Researcher: The target is thioredoxin from an unclassified member of the Cyanobacteriota: MSQVIHVDESNFPSVVVESDIPVVLDFYAPWCGPCRRLAPELDKLAVEFAGSVKIVKVNVDENSKLADAYQVRGLPTILFMKDGEVVDQHAGLLSLAQLRSYVLRLQ

The starting antibody Fv, numbered sequentially along each chain, is: VH: QVQLVQSGSEVKKPGASVTVSCKASGYTSSYVRIHWVRQAPGQGLEWIGWIIPIIGFTNYGQKFEDRVSMTRETSISTAYMELRSLRSDDTAVYYCLTTKTSRGRTLYYWGQGTLVTVSS VL: DIQMTQSPSTLSASVGDRVTITCRASQTVYNYLAWYQQKPGKAPNILIYKASNLYNGVPARFSGGGSGTEFTLTISGLQPDDFATYYCQQLYGGSSTFGQGTKVEIK

Predicted complex (target, then binder):
């Protein structure tokens, strides 16, 4: 069972911006090699932090206005969000250990 | 605690435009999403659109898409709704509504309402 | 657009009654549903958010239930102050639509 949540421009506000818990937001594209390598690590993170953090993905090919609004320039771009605000970010691949470290600081 | 204060009532002629403001009162300046909603006399609530002020992202009801603009001025914690090409059936009380603040509080606050009367 | 159908349109009841108002969505809104109370000449007030959470300061006789496409607002032991109009609103996707309202009147 996948715990990673996929959003588009229509449900992004309710699922991400208005989330009651912190959000890890991954901007990706299917053609992006590093994004594909990141995906299984996000799946693991989602299971590990179920109920305390949402792991969310946005396909930039289908949601270019949302990617532009957050000034996404390269893929993957990972935003660490709390209370509707970006508190940290990373462009590029992260290991599970690095992801875990970011999430713990978000708590 | 955030409170929403709206601009005063307006009387307009058909074809004119109106802008209603909605200012956050209190210590928190950012809204995570502001909805605009109206209620014609004796009628139910009608959703017009929303804006996410921090990034300026908007979504409008199909009925209003060609006539409405939602903007904000984050430095003064104020959201704006402009409705153009007014008709008599635009007569209504216009409300702003926030569902959550950027400080993680869950708030469902309504502004006090702004009566817009459109009469020939 | 997600359509919200609220029933009944009008409900006659006596003080002390248990009343139930139903809201149906044309597609899942998960738990992104709010209930409001409105009295004539006043802005609506929140009662229930996220389908079942009682907003702070709202009397315990109000409760919300359901998820997905079917939701209920229940008032256990109706009080004189509860004669008002009630609205549901979905907050999940796109247009954040309201039900058409339920007026609760003295029998």
């Amino acid at each position: 069972m996948s715990q990673v949540i996929h959003v588009d421009e229509s449900n992004f506000p309710s699922v991400v911006v208005e989330s009651d818990i912190p959000v890890v937001l991954d901007f990706y594209a299917p053609w992006c090699g590093p994004c594909r390598r990141l995906a299984p690590e996000l799946d693991k993170l989602a299971v590990e932090f179920a109920g305390s953090v949402k792991i969310v993905k946005v396909n930039v090919d289908e949601n270019s206005k949302l990617a532009d609004a957050y000034q996404v320039r390269g893929l993957p771009t990972i935003l660490f969000m709390k209370d509707g605000e970006v508190v940290d970010q990373h462009a590029g691949l992260l290991s599970l250990a690095q992801l875990r470290s970011y999430v713990l600081r978000l708590q | 605690q955030v409170q929403l204060v709206q601009s005063g009532s307006e009387v307009k002629k058909p074809g004119a435009s109106v802008t209603v403001s909605c200012k956050a009162s209190g210590y928190t300046s950012s809204y995570v999403r502001i909805h605009w909603v109206r209620q014609a006399p004796g009628q139910g609530l009608e959703w017009i659109g929303w804006i996410i002020p921090i990034i300026g992202f908007t979504n409008y009801g199909q009925k209003f898409e060609d006539r409405v603009s939602m903007t904000r001025e984050t430095s003064i914690s104020t959201a704006y709704m402009e409705l153009r090409s007014l008709r008599s059936d635009d007569t209504a009380v216009y409300y702003c509504l926030t569902t959550k603040t950027s400080r993680g509080r869950t708030l469902y606050y309504w502004g006090q309402g702004t009566l817009v009367t459109v009469s020939s | 657009d997600i359509q919200m159908t609220q029933s009944p349109s009008t409900l006659s009841a006596s003080v002390g009654d248990r009343v139930t108002i139903t809201c149906r969505a044309s597609q899942t809104v998960y738990n992104y549903l709010a209930w409001y109370q409105q009295k004539p000449g006043k802005a609506p007030n929140i009662l229930i958010y996220k389908a079942s959470n009682l907003y702070n300061g709202v009397p315990a006789r109000f409760s919300g239930g359901g998820s997905g496409t079917e939701f209920t607002l229940t008032i256990s032991g109706l009080q004189p102050d509860d004669f008002a109009t009630y609205y549901c609103q979905q907050l999940y996707g796109g247009s954040s639509t309201f039900g058409q309202g339920t007026k609760v009147e003295i029998k």

Modeller: All structures and binding changes here are computed predictions, not measurements.

Researcher: The first candidate is heavy T99Y + light K50N. Heavy Thr99 hydrogen-bonds to target Glu18, and light Lys50 forms a salt bridge with target Asp20. How should it rank against the starting template?

Modeller: Below it, in predicted binding. Tyr99 keeps the hydrogen bond and rests against Glu18, but neutral Asn50 only grazes Asp20. The lost charge pair is a plausible cause, though the substitutions are not separated.

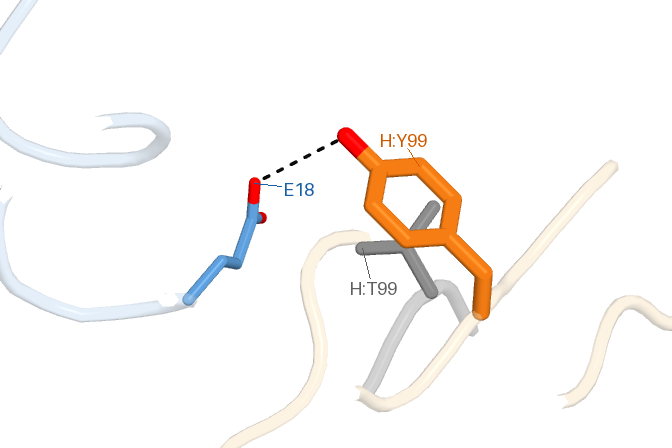
Heavy T99Y beside target Glu18, with the old side chain gray, the new one orange and target residues blue. Dashes in these pictures mark polar contacts in a single prediction; the text follows the consensus of the predictions, so the two can differ.

Researcher: Heavy Ser102 brushes target Asp83, and light Tyr32 lies against target Ser14. Does heavy S102Y + light Y32Q favour or disfavour binding?

Modeller: It is predicted to disfavour binding. Tyr102 still only brushes Asp83 and Gln32 still meets Ser14, so the contacts leave the drop unexplained.

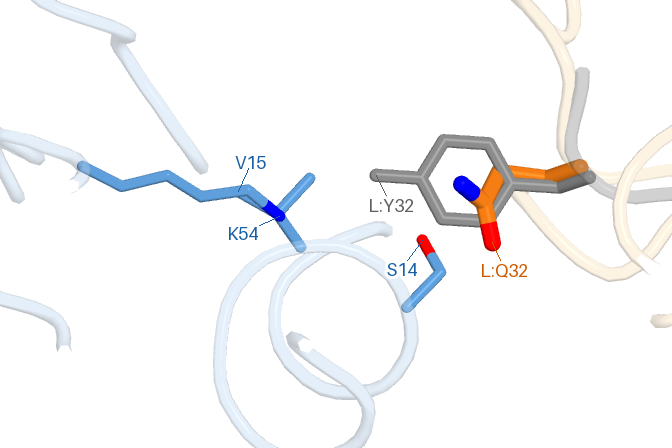
Light Y32Q with target Ser14, Val15 and Lys54.

Researcher: Heavy Thr101, in CDR-H3, has no steady target contact. Does heavy T101I bind more tightly than the template?

Modeller: Yes, tighter binding is predicted, and it becomes the template. Ile101 settles against target Glu18 and Asp83, and a backbone hydrogen bond appears between light Leu91 and target Ser14. The larger, nonpolar side chain probably covers surface that threonine leaves open; even acidic residues offer carbon atoms to lean on.

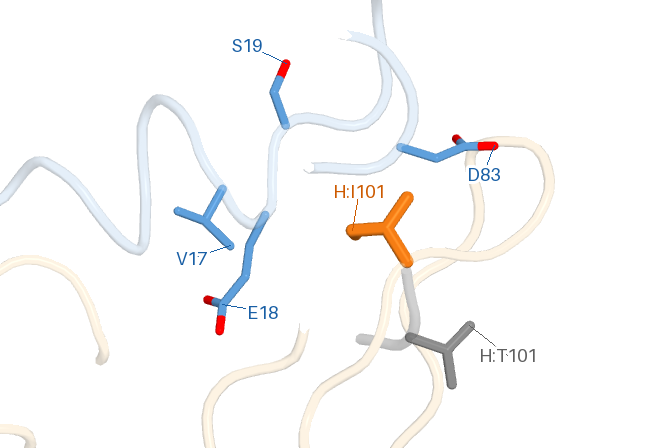
Heavy T101I with target Val17, Glu18, Ser19 and Asp83.

Researcher: Heavy Arg33, in CDR-H1, contacts target Pro13 and Glu18, forming a salt bridge with the latter. Is binding diminished by heavy R33L?

Modeller: Yes, in the prediction. Leu33 touches both residues but cannot pair with the carboxylate, which likely explains the loss. Heavy Ile101 also loses Glu18 and Asp83, and heavy Ile52 loses Pro13. New contacts from heavy Lys100 to target Glu18 and Ser19 do not compensate.

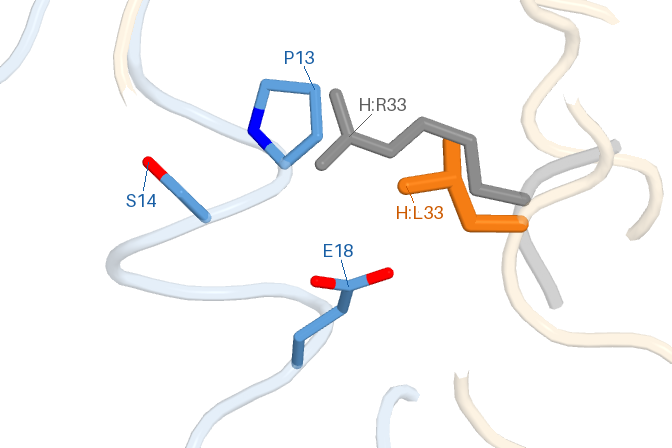
Heavy R33L with target Pro13, Ser14 and Glu18.

Researcher: Neither heavy Tyr31 nor heavy Ile54 steadily touches the target. Evaluate heavy Y31S + I54S.

Modeller: It probably outperforms the template, and both substitutions carry forward. Ser31 now sits against target Gly84, while Ser54 makes no steady contact. A small residue may let CDR-H1 approach that target loop, but neither change can be credited alone.

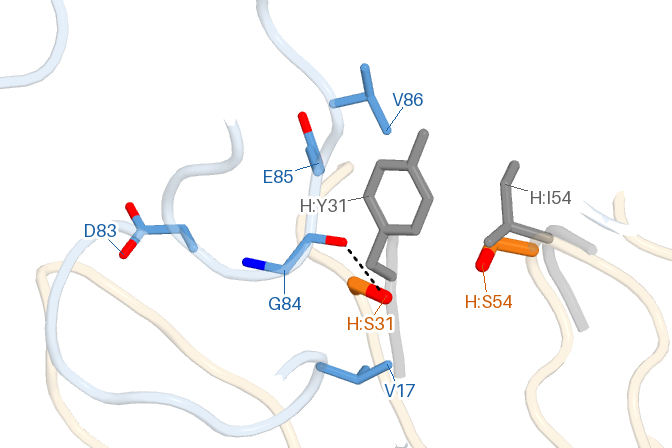
Heavy Y31S + I54S with target Val17, Asp83, Gly84, Glu85 and Val86.

Researcher: In this template, heavy Arg33 still contacts target Pro13 and pairs with Glu18. Where does heavy R33L rank now?

Modeller: Below the template again, as computed. Leucine keeps the nonpolar contacts without the salt bridge, and light Lys50 loses a hydrogen bond to the Glu18 backbone. The same result in both backgrounds suggests that the charge matters.

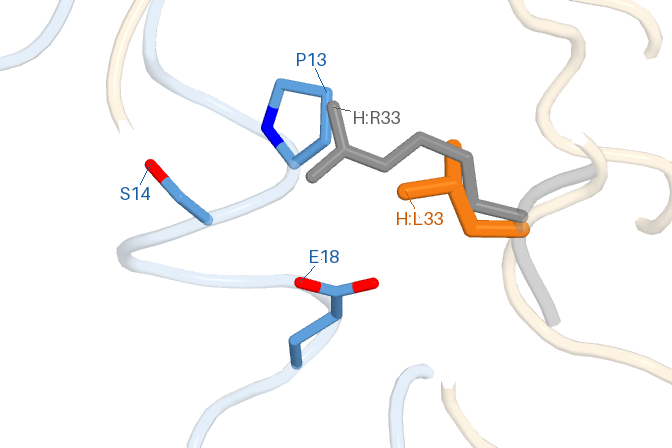
Heavy R33L with target Pro13, Ser14 and Glu18.

Researcher: Consider heavy S29Y + I55L + F57H with light K50H. Heavy Ser29 skims target Glu85, Ile55 rests on Ala69 and Tyr70, and Phe57 on Glu9 and Lys65. Light Lys50 bonds to the target's Glu18 backbone and pairs with Asp20. What is the effect on binding?

Modeller: It is predicted to disfavour binding strongly, and no reliable complex emerges. Mostly neutral histidine is a poor replacement for lysine opposite Asp20, but the altered CDR-H2 packing or the bulkier residue at heavy 29 could equally contribute.

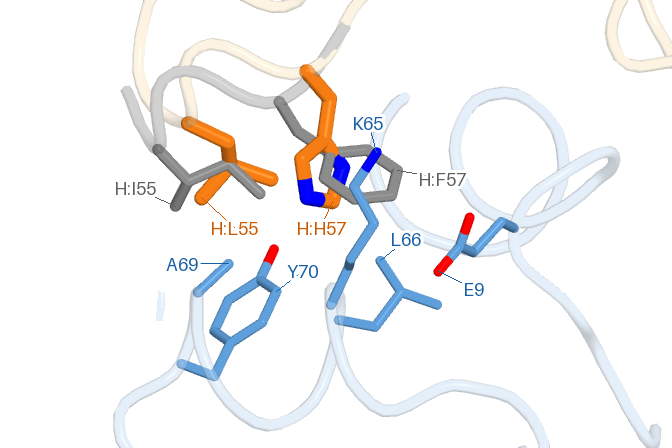
Heavy F57H + I55L with target Glu9, Lys65, Leu66, Ala69 and Tyr70.

Researcher: Light Tyr32, in CDR-L1, now lies across target Ser14 and Val15. Does light Y32S bind more tightly?

Modeller: No, predicted binding is weaker. Ser32 loses Val15 and hardly reaches Ser14. A broad ring seems to suit this stretch of helix, which would also fit the earlier result with glutamine.

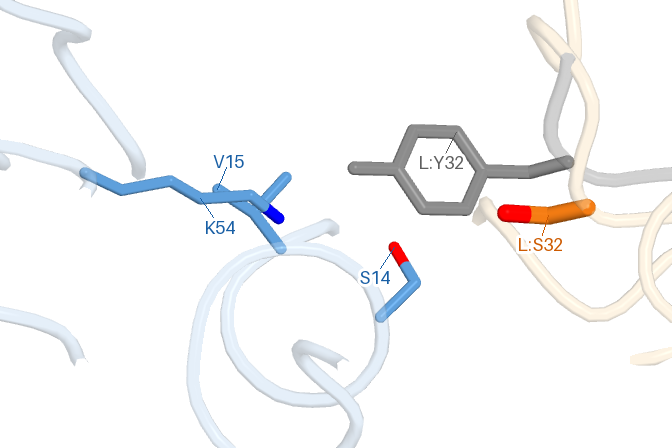
Light Y32S with target Ser14, Val15 and Lys54.

Researcher: Next is heavy I55F + I101V with light Y32L + Y92V. On the target, heavy Ile55 meets Ala69 and Tyr70, and Ile101 meets Glu18 and Asp83. Light Tyr32 covers Ser14 and Val15, while Tyr92 lies against Asn11, hydrogen-bonds to it and makes a backbone hydrogen bond to Ser14. Is binding diminished?

Modeller: Yes, greatly, according to the model, which cannot place the antibody with confidence. Removing the tyrosine rings and shortening Ile101 plausibly strips away packing, and Phe55 may crowd its site. Their separate effects are unknown.

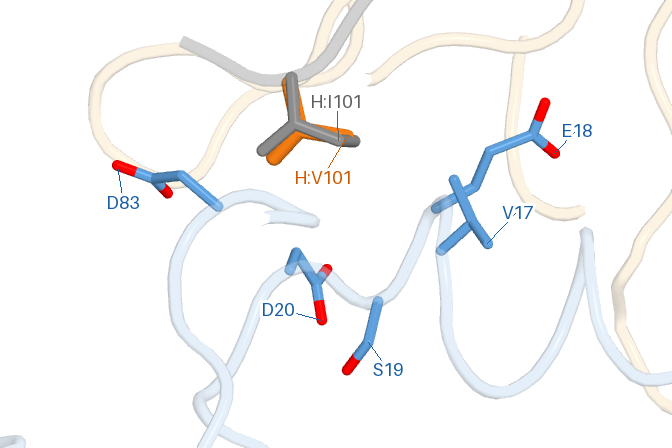
Heavy I101V laid onto the template's pose, with target Val17, Glu18, Ser19, Asp20 and Asp83.

Researcher: Evaluate heavy V32G + F57L + R105K with light G93R. Heavy Val32 grazes target Val17, Phe57 contacts Glu9 and Lys65, and Arg105 has no steady partner. Light Gly93 just reaches target Ser10.

Modeller: It probably outperforms the template and replaces it. Light Arg93 forms a salt bridge with target Asp8 and lies along Ser10 and Asn11. Heavy Leu57 keeps only Lys65, Gly32 skims Val17 and Glu18, and Lys105 stays unengaged. Heavy Ile101 adds target Ser19, and backbone hydrogen bonds appear from heavy Arg103 to Asp83 and light Gly94 to Ser10. The new charge pair is an attractive explanation, but this candidate does not isolate it.

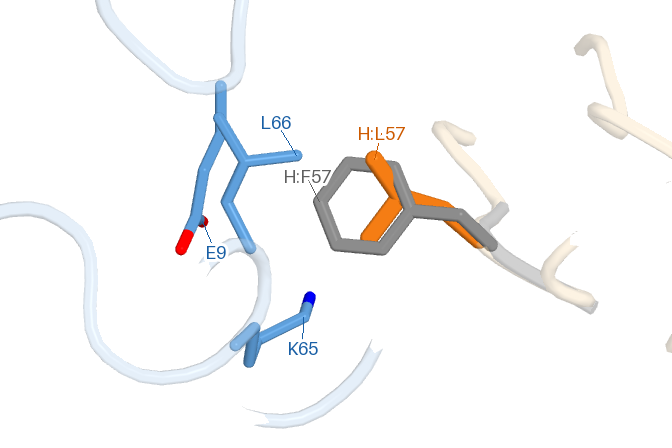
Heavy F57L with target Glu9, Lys65 and Leu66.

Researcher: Heavy Ser102 remains at the fringe of target Asp83, and light Arg93 engages Asp8, Ser10 and Asn11. How should heavy S102R + light R93V rank?

Modeller: Far below the template in predicted binding, with no dependable bound arrangement. Valine cannot pair with Asp8, though the new arginine in CDR-H3 might also be responsible.

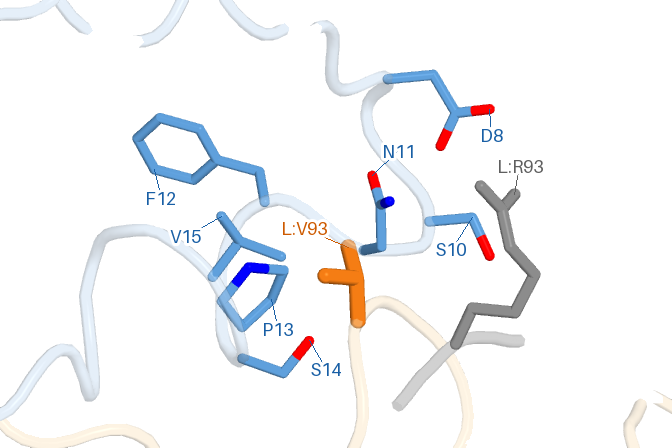
Light R93V laid onto the template's pose, with target Asp8 and Ser10 through Val15.

Researcher: Take light R93V alone, replacing the CDR-L3 arginine that contacts target Asp8, Ser10 and Asn11. Does it favour or disfavour binding?

Modeller: The prediction strongly disfavours it, again without a trustworthy complex. This substitution is enough by itself for a large loss. Short, branched valine presumably lacks both the reach and the charge that this polar, acidic target loop calls for.

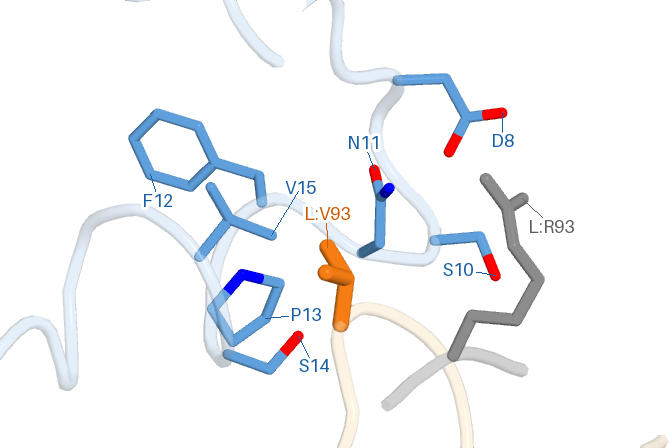
Light R93V alone, laid onto the template's pose, with target Asp8 and Ser10 through Val15.

Researcher: Now heavy S31V + I52S + I101T with light G94R. Heavy Ser31 skims target Asp83, Gly84 and Glu85, Ile52 rests on Pro13, and Ile101 spans Glu18, Ser19, Asp20 and Asp83. Light Gly94 hydrogen-bonds through its backbone to target Ser10. Is binding tighter?

Modeller: No, it is predicted to be much weaker, and the docking is uncertain. Reverting to Thr101 undoes an earlier gain, Ser52 offers less nonpolar surface to Pro13, and Arg94 may disturb the close backbone approach. Any of these could contribute, as could Val31.

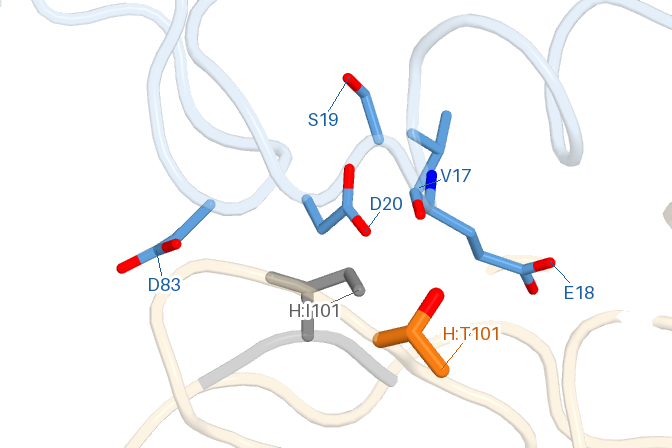
Heavy I101T laid onto the template's pose, with target Val17, Glu18, Ser19, Asp20 and Asp83.

Researcher: Consider heavy S31K + R33W + G104H with light L91Q. Heavy Ser31 borders target Asp83 to Glu85, Arg33 contacts Pro13 and pairs with Glu18, and Gly104 makes a backbone hydrogen bond to Asp83. Light Leu91 brushes target Ser14. Is binding diminished?

Modeller: Yes, the model expects so. Lys31 gains a salt bridge with Glu85, while Trp33 covers Pro13, Ser14 and Glu18 but has no charge. Gln91 remains marginal. Heavy His104, Arg103 and Ile101 all lose Asp83, although heavy Lys100 picks up its backbone. The losses at Glu18 and Asp83 probably outweigh the new contacts.

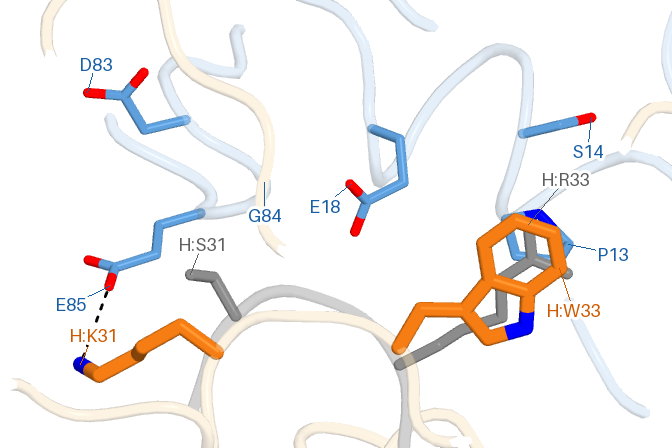
Heavy R33W + S31K with target Pro13, Ser14, Glu18, Asp83, Gly84 and Glu85.

Researcher: Heavy Pro53 has no steady target contact, and heavy Ser102 only grazes target Asp83. Evaluate heavy P53I + S102R.

Modeller: It probably matches the template, which stays. Ile53 finds no partner, and Arg102 forms no salt bridge with Asp83. Elsewhere, hydrogen bonds appear from heavy Ser31 to the Asp83 backbone and light Arg93 to target Ser10, while heavy Ile101 loses Ser19. A positive charge merely near an acid seems to add little.

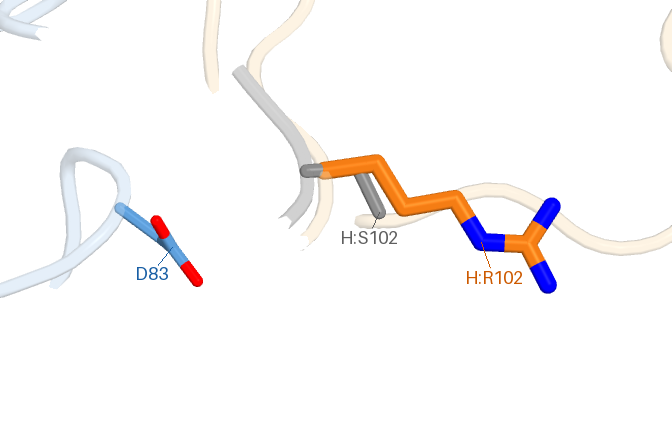
Heavy S102R beside target Asp83.

Researcher: Light Arg93 pairs with target Asp8 and lies along Ser10 and Asn11, and light Gly94 bonds to Ser10 through its backbone. How should light R93V + G94A rank?

Modeller: Below the template in predicted binding. Ala94 keeps the backbone bonds and adds packing on Ser10, but Val93 only grazes Ser10, and light Lys50 loses its bond to the target's Glu18 backbone. The drop is smaller than with R93V alone, so alanine may partly offset the missing arginine.

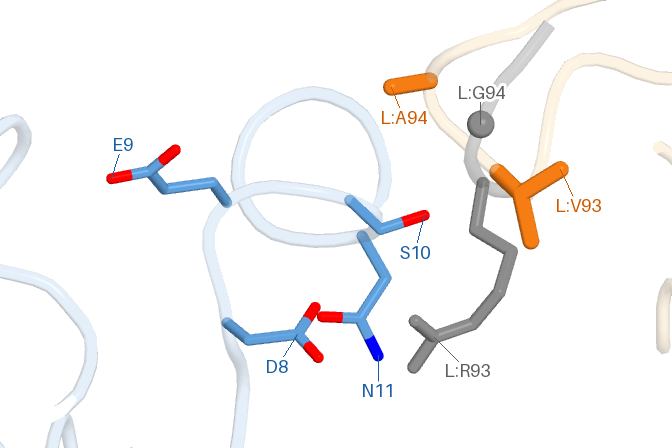
Light G94A + R93V with target Asp8, Glu9, Ser10 and Asn11.

Researcher: Which design is best overall?

Modeller: The one carrying heavy Y31S + V32G + I54S + F57L + T101I + R105K and light G93R. It is predicted to bind far better than the start, with a confidently modelled interface. Its sequence is: VH: QVQLVQSGSEVKKPGASVTVSCKASGYTSSSGRIHWVRQAPGQGLEWIGWIIPSIGLTNYGQKFEDRVSMTRETSISTAYMELRSLRSDDTAVYYCLTTKISRGKTLYYWGQGTLVTVSS VL: DIQMTQSPSTLSASVGDRVTITCRASQTVYNYLAWYQQKPGKAPNILIYKASNLYNGVPARFSGGGSGTEFTLTISGLQPDDFATYYCQQLYRGSSTFGQGTKVEIK

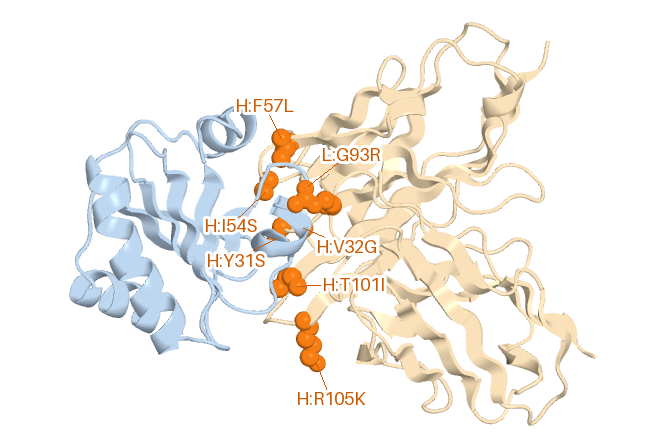
The whole final complex, target pale blue and binder pale orange, with side chains that differ from the start as orange spheres.

Researcher: What does this target want from a binder?

Modeller: The predictions favour long, positive side chains that reach its acids: heavy Arg33 to Glu18, light Arg93 to Asp8 and, with less direct evidence, light Lys50 to Asp20. They also favour nonpolar bulk at heavy Ile101, against target Glu18 to Asp20 and Asp83, and a ring at light Tyr32, over Ser14 and Val15.

Other contacts are present in the best design, though not individually tested. Heavy Trp50 and Ile52 cover target Pro13, while heavy Ile55 and Leu57 meet the helix bearing Lys65, Ala69 and Tyr70. Heavy Thr99 hydrogen-bonds to Glu18, and light Tyr92 to Asn11. The backbones of heavy Arg103 and Gly104 bond to Asp83, and that of light Gly94 to Ser10.

The predictions argue against trading the salt bridges for neutral side chains, shrinking light Tyr32 or heavy Ile101 and, more tentatively, enlarging the glycines at heavy 104 and light 94 with bulky residues.